Fitting a nanobody to a hydrophobic patch on a Paraburkholderia recombinase

The chemical problem at this site was how to cover a greasy, largely helical surface that had charged residues along its edge. Leucine, methionine and phenylalanine offer few directional interactions, so a binder must match them by shape, while any polar group it buries nearby needs a partner to replace the water it loses. The target was a recombinase family protein from Paraburkholderia, possibly a single domain of it, and the binder was a 122-residue nanobody. All structures and binding outcomes here came from computational prediction, and none was measured.

Target sequence: MATGKRIGYARVSTEEQHLDLQLAALEAYGCDRVYSDHGISGGRFDRPGLRAALAAARTGSTLVVWRLDRLGRSLSDLATLVGNLGQRGVRIVSLTESLDTGSASGRFTFHMLAALAEFERG

Starting nanobody: QVQLQESGGGSVQAGGSLTLSCAASGYTDSINAIGWFRQAPGKENEGVAAILIASGSTTYADSVKGRFTISRDNAKDTVYLRMNSLKPEDTAIYYCASIVVYRGSAGFIQYWGQGTQVTVSS

Computed backbone of the complex, before any changes:
Amino acid sequence: MATGKRIGYARVSTEEQHLDLQLAALEAYGCDRVYSDHGISGGRFDRPGLRAALAAARTGSTLVVWRLDRLGRSLSDLATLVGNLGQRGVRIVSLTESLDTGSASGRFTFHMLAALAEFERG
Amino acid sequence: QVQLQESGGGSVQAGGSLTLSCAASGYTDSINAIGWFRQAPGKENEGVAAILIASGSTTYADSVKGRFTISRDNAKDTVYLRMNSLKPEDTAIYYCASIVVYRGSAGFIQYWGQGTQVTVSS
Repeated sequence: MATGKRIGYARVSTEEQHLDLQLAALEAYGCDRVYSDHGISGGRFDRPGLRAALAAARTGSTLVVWRLDRLGRSLSDLATLVGNLGQRGVRIVSLTESLDTGSASGRFTFHMLAALAEFERG
Repeated sequence: QVQLQESGGGSVQAGGSLTLSCAASGYTDSINAIGWFRQAPGKENEGVAAILIASGSTTYADSVKGRFTISRDNAKDTVYLRMNSLKPEDTAIYYCASIVVYRGSAGFIQYWGQGTQVTVSS
């Protein structure tokens, strides 16, 4: 039996109206569990919902977000997170950017993004 | 919004060469990277080559290294894929895609061209 779980994550900074859209999209995708964070000032990523989502994502799981900026503030933060999850065998899907690190095209796109992040550092 | 138009596709015998062009228009100053992807019948879309606009750095899929070269016109807005030593397995629809990264965010947008057919007969 397939064992991978679809773990959704949603975040809104100061408004509830967009959380409903994120949750509806994550539900339509078929997430087994959705974690969320609310109402914290912009630019902060210390979120218990995100930590719980990351802890629930095991080898073979998929982490699903509506948009990648729900996961971090910068391309560098994203590249680090996606790399760490990939090492654990966790796939990432972003519904808005249509990124799926489980596909050949998605892995290549992620490689391009990681290279862009490295150039910004350097 | 960015528009991409591929050209240069066609039929060639194994061992031959083709050069594809990707002309970008619209808000092209925002483009961070341009890449080529391909999809053969019955196979998933896969990345082929990419160039980061600011640094000029290039990357290639292992299956095309040494045979394909991605380059950019000094006048900007046009990216080329020179394909040498073509094999029947290179037969595919080739797509140009651009990446635009949102400032201050982990998000990005990919813009896709309509594709151009490359057929390599033995």

Numbering runs sequentially along each chain, with no antibody scheme applied. Replacements always refer to the binder. Both chains had a Phe108, so the owner of that residue deserves particular attention.

In the starting model, the binder's CDR2 lay along target Phe108, Met112, Ala115, Leu116 and Phe119, and its framework met target Ala104, Ser105 and Phe108. CDR3 reached across target Leu68, Leu75, Leu78 and Leu113, close to the charged Arg67, Asp69, Arg73 and Glu97. Each variant was built on the current lead, initially this design, and judged against it.

The first variant combined Thr59Val, Ser105Asp and Phe108Tyr. Thr59, in CDR2, rested on target Phe108. In CDR3, Ser105 made a backbone hydrogen bond with target Arg73, and the binder's Phe108 nestled among target Leu68, Glu97, Leu99, Thr109 and Leu113. The combination was expected to reduce affinity greatly, and it was dropped. Val59 kept the old contact, but Asp105 sat near the like-charged target Asp69, and Tyr108 lost target Leu99 and Thr109. Binder Ala106 also left target Leu78. Charge repulsion and a hydroxyl in a mostly nonpolar pocket were both plausible causes.

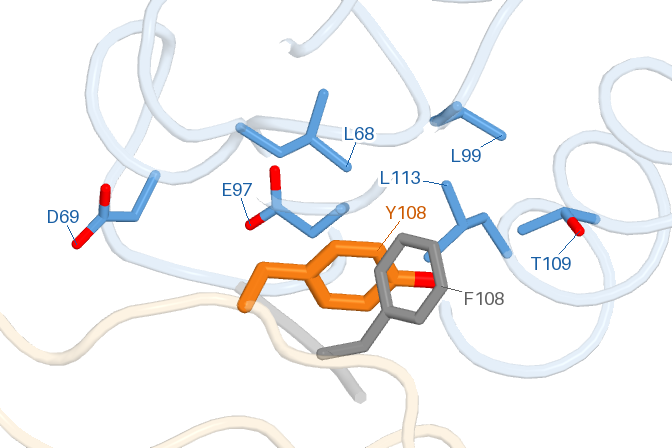
Phe108Tyr near target Leu68, Glu97, Leu99, Thr109 and Leu113, with the old side chain in gray, the new one in orange and target residues in blue. Here and below, any dashes link polar atoms that lie close in one sampled model; the text follows the consensus of the predictions, so the two can differ.

Ile99Leu and Gly107Ser came next, both in CDR3. Ile99 lay against target Met112 and Leu113, while Gly107 only grazed target Asp69 and Glu97. This pair was expected to enhance affinity and became the current lead. Leu99 kept both hydrophobic partners. Ser107 hydrogen-bonded to target Arg67, Glu97 and the backbone of Asp69, although binder Ser105 lost its bond to target Arg73. A small hydroxyl among polar partners was the likelier source of the gain, but the two replacements were never separated.

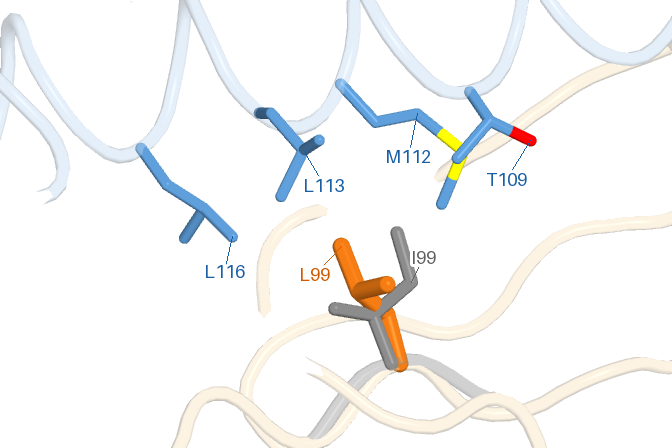
Ile99Leu beside target Thr109, Met112, Leu113 and Leu116.

Another variant paired Leu99Ser with Gly104Met. Leu99 covered target Met112 and Leu113, and Gly104, also in CDR3, only brushed target Arg73. A large reduction in affinity was expected. The prediction could not place this binder reliably, so there were no new contacts to interpret. Serine may have left a hydrophobic surface uncovered, or methionine may have disturbed the loop.

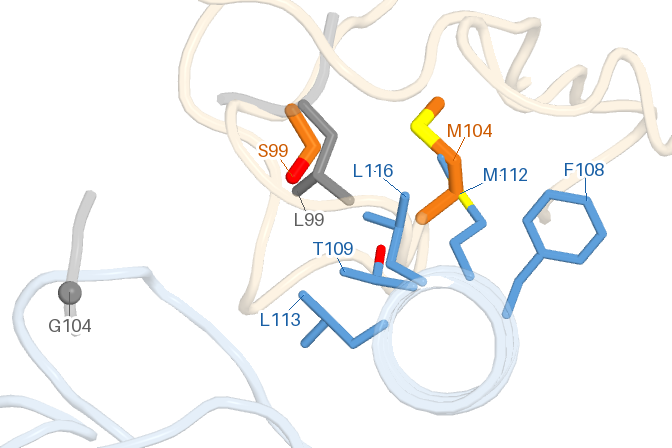
Leu99Ser and Gly104Met, with the variant laid onto the earlier design's pose near target Phe108, Met112, Leu113 and Leu116.

Ser107Asn and Phe108Tyr altered two neighbors, the serine bonded to target Arg67, Asp69 and Glu97 and the ring seated by target Leu68, Leu99 and Leu113. Together they were expected to reduce affinity. Asn107 bonded to both the side chain and backbone of target Asp69 but gave up Arg67 and Glu97, and Tyr108 again missed target Leu99. Either loss could have mattered.

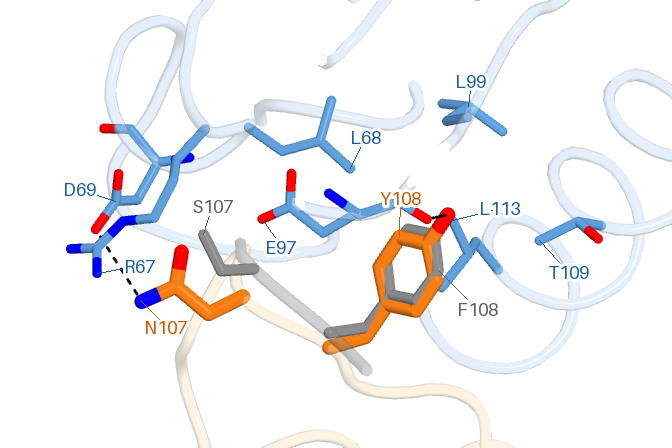
Ser107Asn and Phe108Tyr among target Arg67, Leu68, Asp69, Glu97, Leu99 and Leu113.

Leu99Tyr and Ser107Phe put aromatic rings in place of the leucine on target Met112 and Leu113 and the serine at the charged edge. Here the expected effect was lower affinity. Tyr99 hydrogen-bonded to target Thr109 but left both hydrophobic partners. Phe107 leaned on target Arg67 and Glu97 without the serine's hydrogen bonds, and the binder's Phe108 slipped off target Leu99. The extra bulk apparently did not make up for the interactions it displaced.

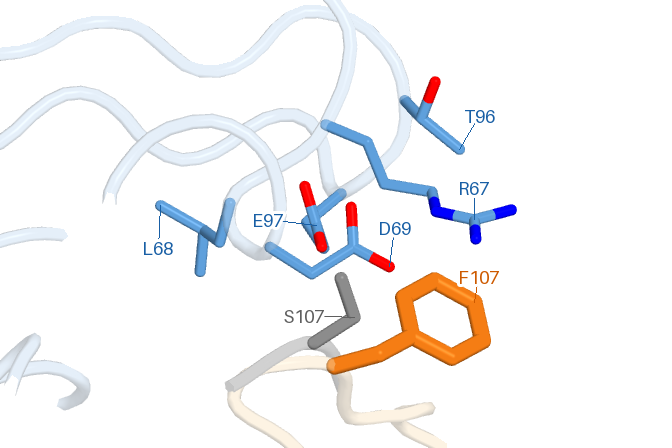
Ser107Phe next to target Arg67, Asp69 and Glu97.

Leu99His was then tried with Ser105Arg. Leu99 still spanned target Met112 and Leu113, whereas Ser105 had only glancing contact with target Asp69, Arg73, Ser74 and Leu75. The variant was expected to reduce affinity and was set aside. His99 retained only Met112. Arg105 formed a salt bridge with target Asp69 but also approached the positive Arg67, and binder Ser107 lost its bond to the Asp69 backbone. On an edge of mixed charge, attracting one residue may have meant repelling another.

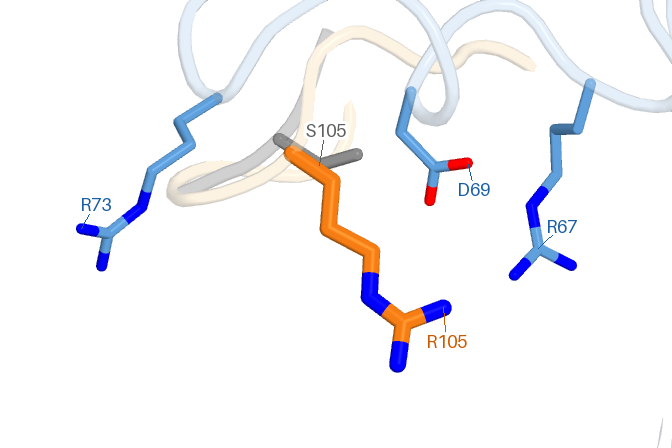
Ser105Arg with target Arg67, Asp69 and Arg73.

Asn32Gln and Gln110Met changed a CDR1 residue touching target Leu116 and a CDR3 residue hydrogen-bonded to target Thr109. Affinity was expected to stay about the same, so the current lead was kept. Gln32 still touched Leu116, while Met110 hardly reached Thr109, and binder Ser107 lost its bond to the target Asp69 backbone. Neither lost bond seemed essential, unless something offset them.

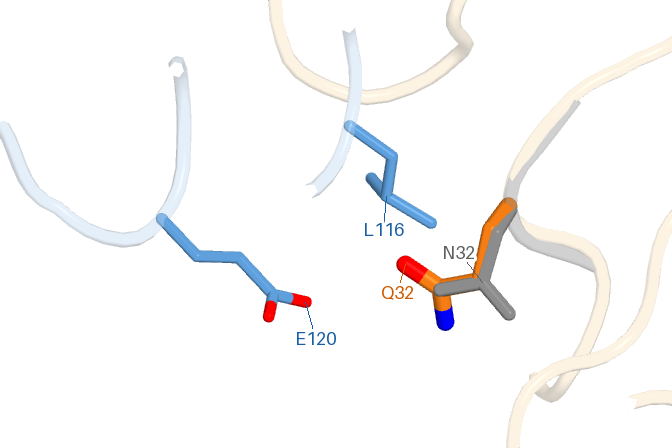
Asn32Gln near target Leu116 and Glu120.

Phe108Leu was made alone, replacing the binder ring that contacted target Leu68, Glu97, Leu99, Thr109 and Leu113. This single change was expected to reduce affinity. Leucine no longer reached target Leu99 or Thr109, and the adjacent binder Ser107 lost its bonds to target Glu97 and the Asp69 backbone. Hydrophobicity alone was evidently not enough. The ring probably both filled the pocket and held its neighbor in position.

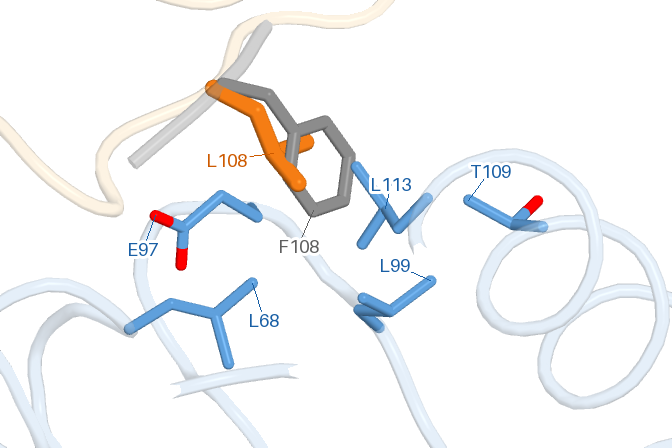
Phe108Leu among target Leu68, Glu97, Leu99, Thr109 and Leu113.

Thr59Met was also made alone, at the CDR2 position that touched only target Phe108. It was expected to enhance affinity, and it joined Leu99 and Ser107 in the current lead. Met59 kept that contact and extended to target His111 and Met112. A long, flexible, nonpolar side chain likely covered helix surface beyond the reach of threonine, or of the valine tried earlier.

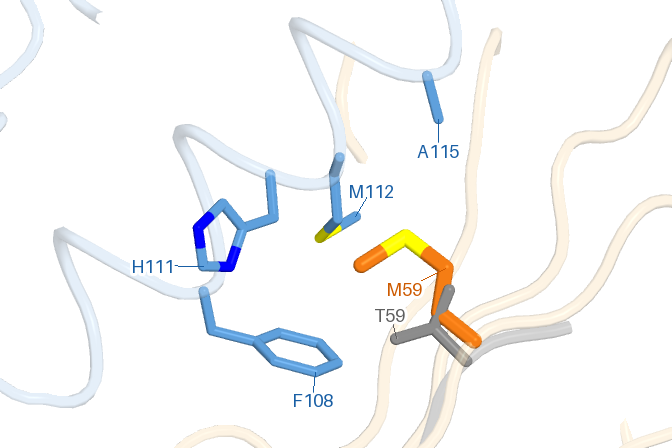
Thr59Met against target Phe108, His111, Met112 and Ala115.

Ile34Asn and Ser55His followed. Ile34, in CDR1, scarcely met target Met112, and Ser55, in CDR2, lay on target Phe119. No real change in affinity was expected, and neither replacement was kept. Both new residues had the same partners as before. Binder Leu52 and Ser57 gained contact with target Phe119 as Ala54 lost it, which suggested a reshuffling with little net benefit.

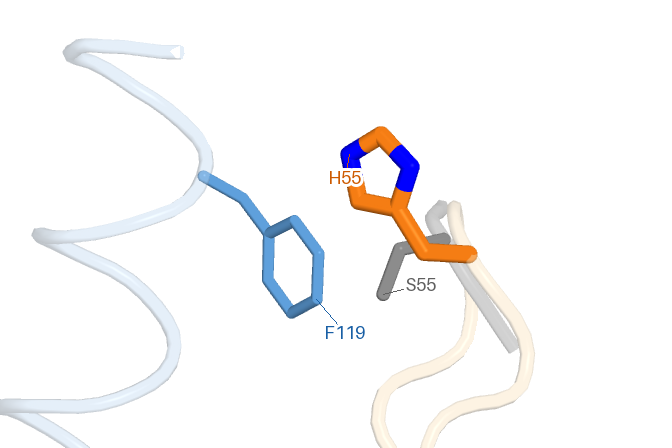
Ser55His beside target Phe119.

Ser55Tyr, Ser105Glu and Phe108Leu were tested together. They replaced the serine on target Phe119, the serine skimming target Asp69 and Arg73, and the ring in the pocket by target Leu68 and Leu99. The set was expected to reduce affinity. Tyr55 added target Leu116, but Glu105 came close to the negative target Asp69, Leu108 again fell short of target Leu99 and Thr109, and binder Ser107 lost bonds to target Asp69 and Glu97. Phe108Leu had been unfavorable by itself, so the effect of the other two remained unclear.

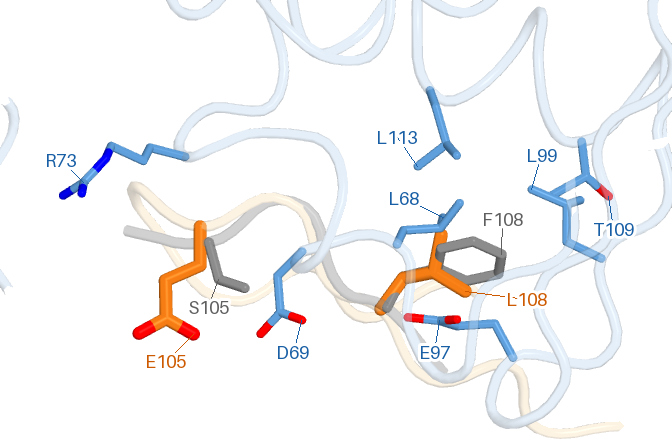
Phe108Leu and Ser105Glu near target Leu68, Asp69, Arg73, Glu97, Leu99 and Leu113.

Ala106Phe and Phe108Arg moved the aromatic ring within CDR3. Ala106 had been touching target Asp69 and Leu78, and the binder's Phe108 occupied its usual pocket by target Leu68, Leu99 and Leu113. Affinity was expected to fall sharply. Phe106 spread over target Leu68, Asp69, Leu75, Leu78 and Leu113, but Arg108 found no stable contact, and binder Ser107 lost target Glu97. Vacating the pocket, which was probably too nonpolar for arginine, seemed to outweigh anything the new ring offered.

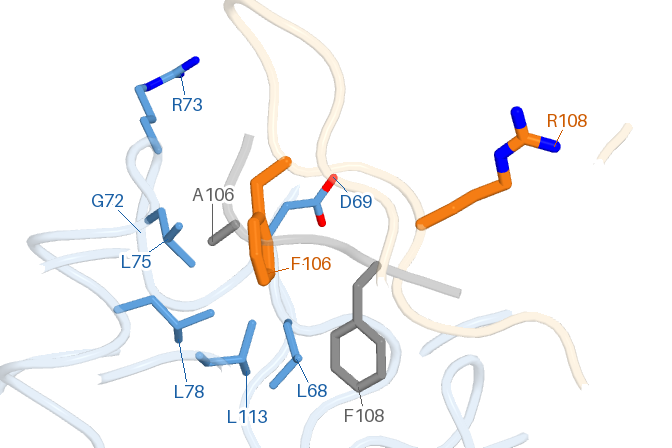
Ala106Phe and Phe108Arg with target Leu68, Asp69, Leu75, Leu78 and Leu113.

Leu99Val, Val101Tyr and Phe108Ile changed three hydrophobic CDR3 residues. The first lay on target Met112 and Leu113, the second on target Leu75, and the third in the pocket by target Leu68 and Leu99. Reduced affinity was the expected result. Tyr101 gained hydrogen bonds to target Glu120 and the Leu75 backbone. However, Val99 lost target Leu113, Ile108 lost target Leu99 and Thr109, and binder Ser107 lost target Glu97. The new bonds apparently could not compensate for smaller side chains at the center.

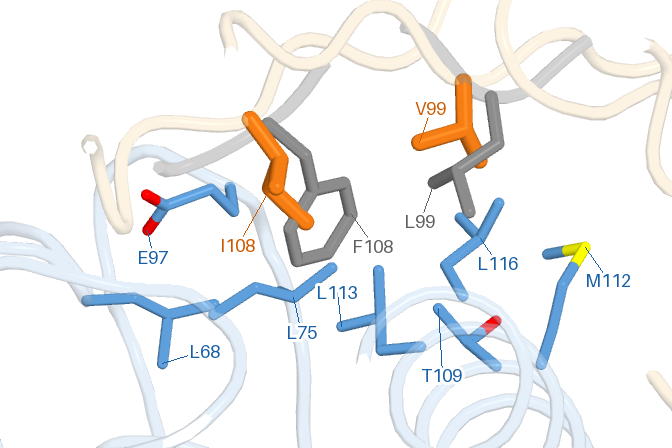
Leu99Val and Phe108Ile among target Leu68, Glu97, Thr109, Met112 and Leu113.

Ala50Met, Ser55Arg and Phe108Tyr formed another variant. Ala50, in CDR2, sat against target Phe108 and Met112, Ser55 against target Phe119, and the binder's Phe108 in its pocket. These were expected to reduce affinity substantially. Met50 and Arg55 kept the old partners, and Tyr108 once more lost target Leu99. Crowding at position 50 was possible, but the contacts did not explain so large a drop.

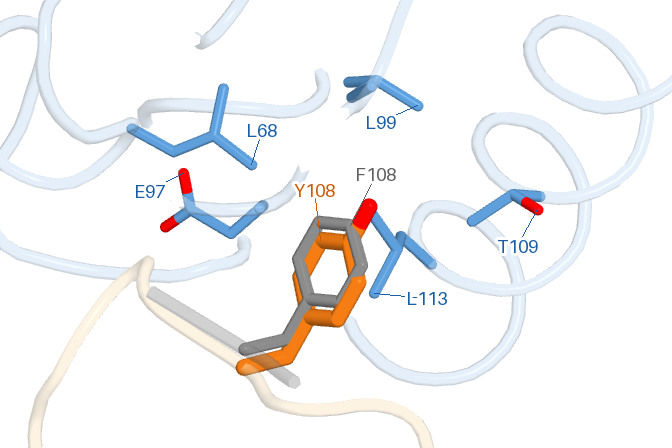
Phe108Tyr with target Leu68, Glu97, Leu99, Thr109 and Leu113.

Val101Leu, Gly104Asn and Ala106Pro all fell in CDR3. Val101 contacted target Leu75, Gly104 grazed target Arg73, and Ala106 touched target Asp69 and Leu78. The trio was expected to enhance affinity and became the current lead. Leu101 and Asn104 made only light contacts, and binder Ser107 lost a hydrogen bond to target Asp69 while keeping the one to its backbone. Pro106 fitted against target Leu68, Asp69, Gly72, Arg73, Leu75 and Leu78. Its compact ring may have filled that hollow and stiffened the loop, though no variant tested it alone.

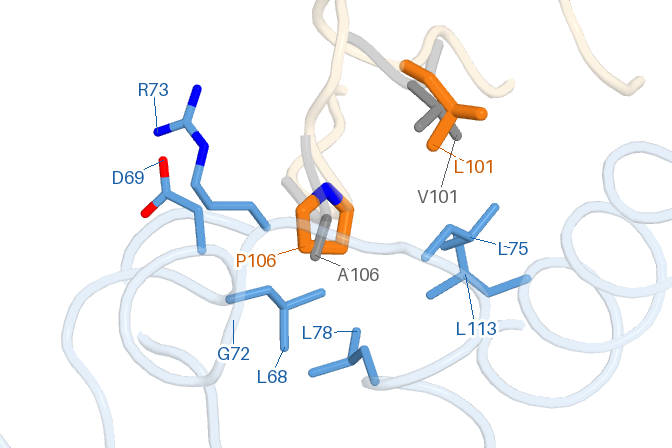
Val101Leu and Ala106Pro near target Leu68, Asp69, Gly72, Arg73, Leu75, Leu78 and Leu113.

That design was the best overall, carrying Thr59Met, Ile99Leu, Val101Leu, Gly104Asn, Ala106Pro and Gly107Ser. Its interface was predicted with confidence, and it was expected to have much higher affinity than the starting nanobody.

Final nanobody: QVQLQESGGGSVQAGGSLTLSCAASGYTDSINAIGWFRQAPGKENEGVAAILIASGSTMYADSVKGRFTISRDNAKDTVYLRMNSLKPEDTAIYYCASLVLYRNSPSFIQYWGQGTQVTVSS

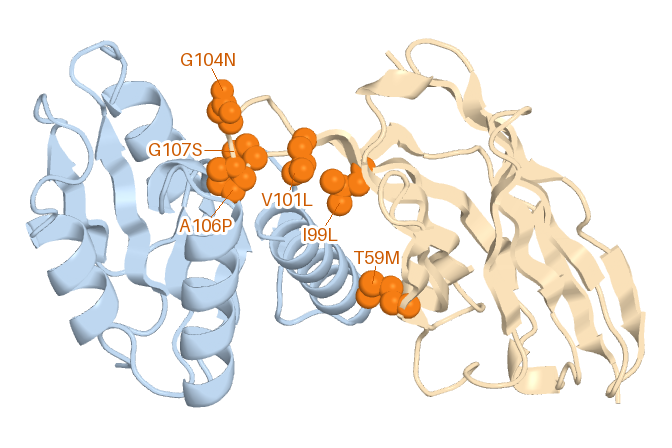
The final complex, with the target in pale blue, the binder in pale orange and side chains that differ from the start as orange spheres.

Taken together, the predictions favored a binder that covered this target's hydrophobic surface with closely fitting side chains. They favored phenylalanine at binder position 108, the only residue tried there that reached target Leu99, and methionine at 59, across target Phe108, His111 and Met112. With less certainty, since these arrived alongside other replacements, they favored leucine at 99 on target Met112 and Leu113, proline at 106 by target Leu75 and Leu78, and a small hydrogen-bonding serine at 107 among target Arg67, Asp69 and Glu97. The framework contacts and the CDR2 contacts around target Phe119 remained as they began. The features to avoid, judging by the disfavored variants, were any substitute tried for the binder's Phe108, a shorter, polar or aromatic residue at 99, a larger one at 107, and a charge of either sign at 105.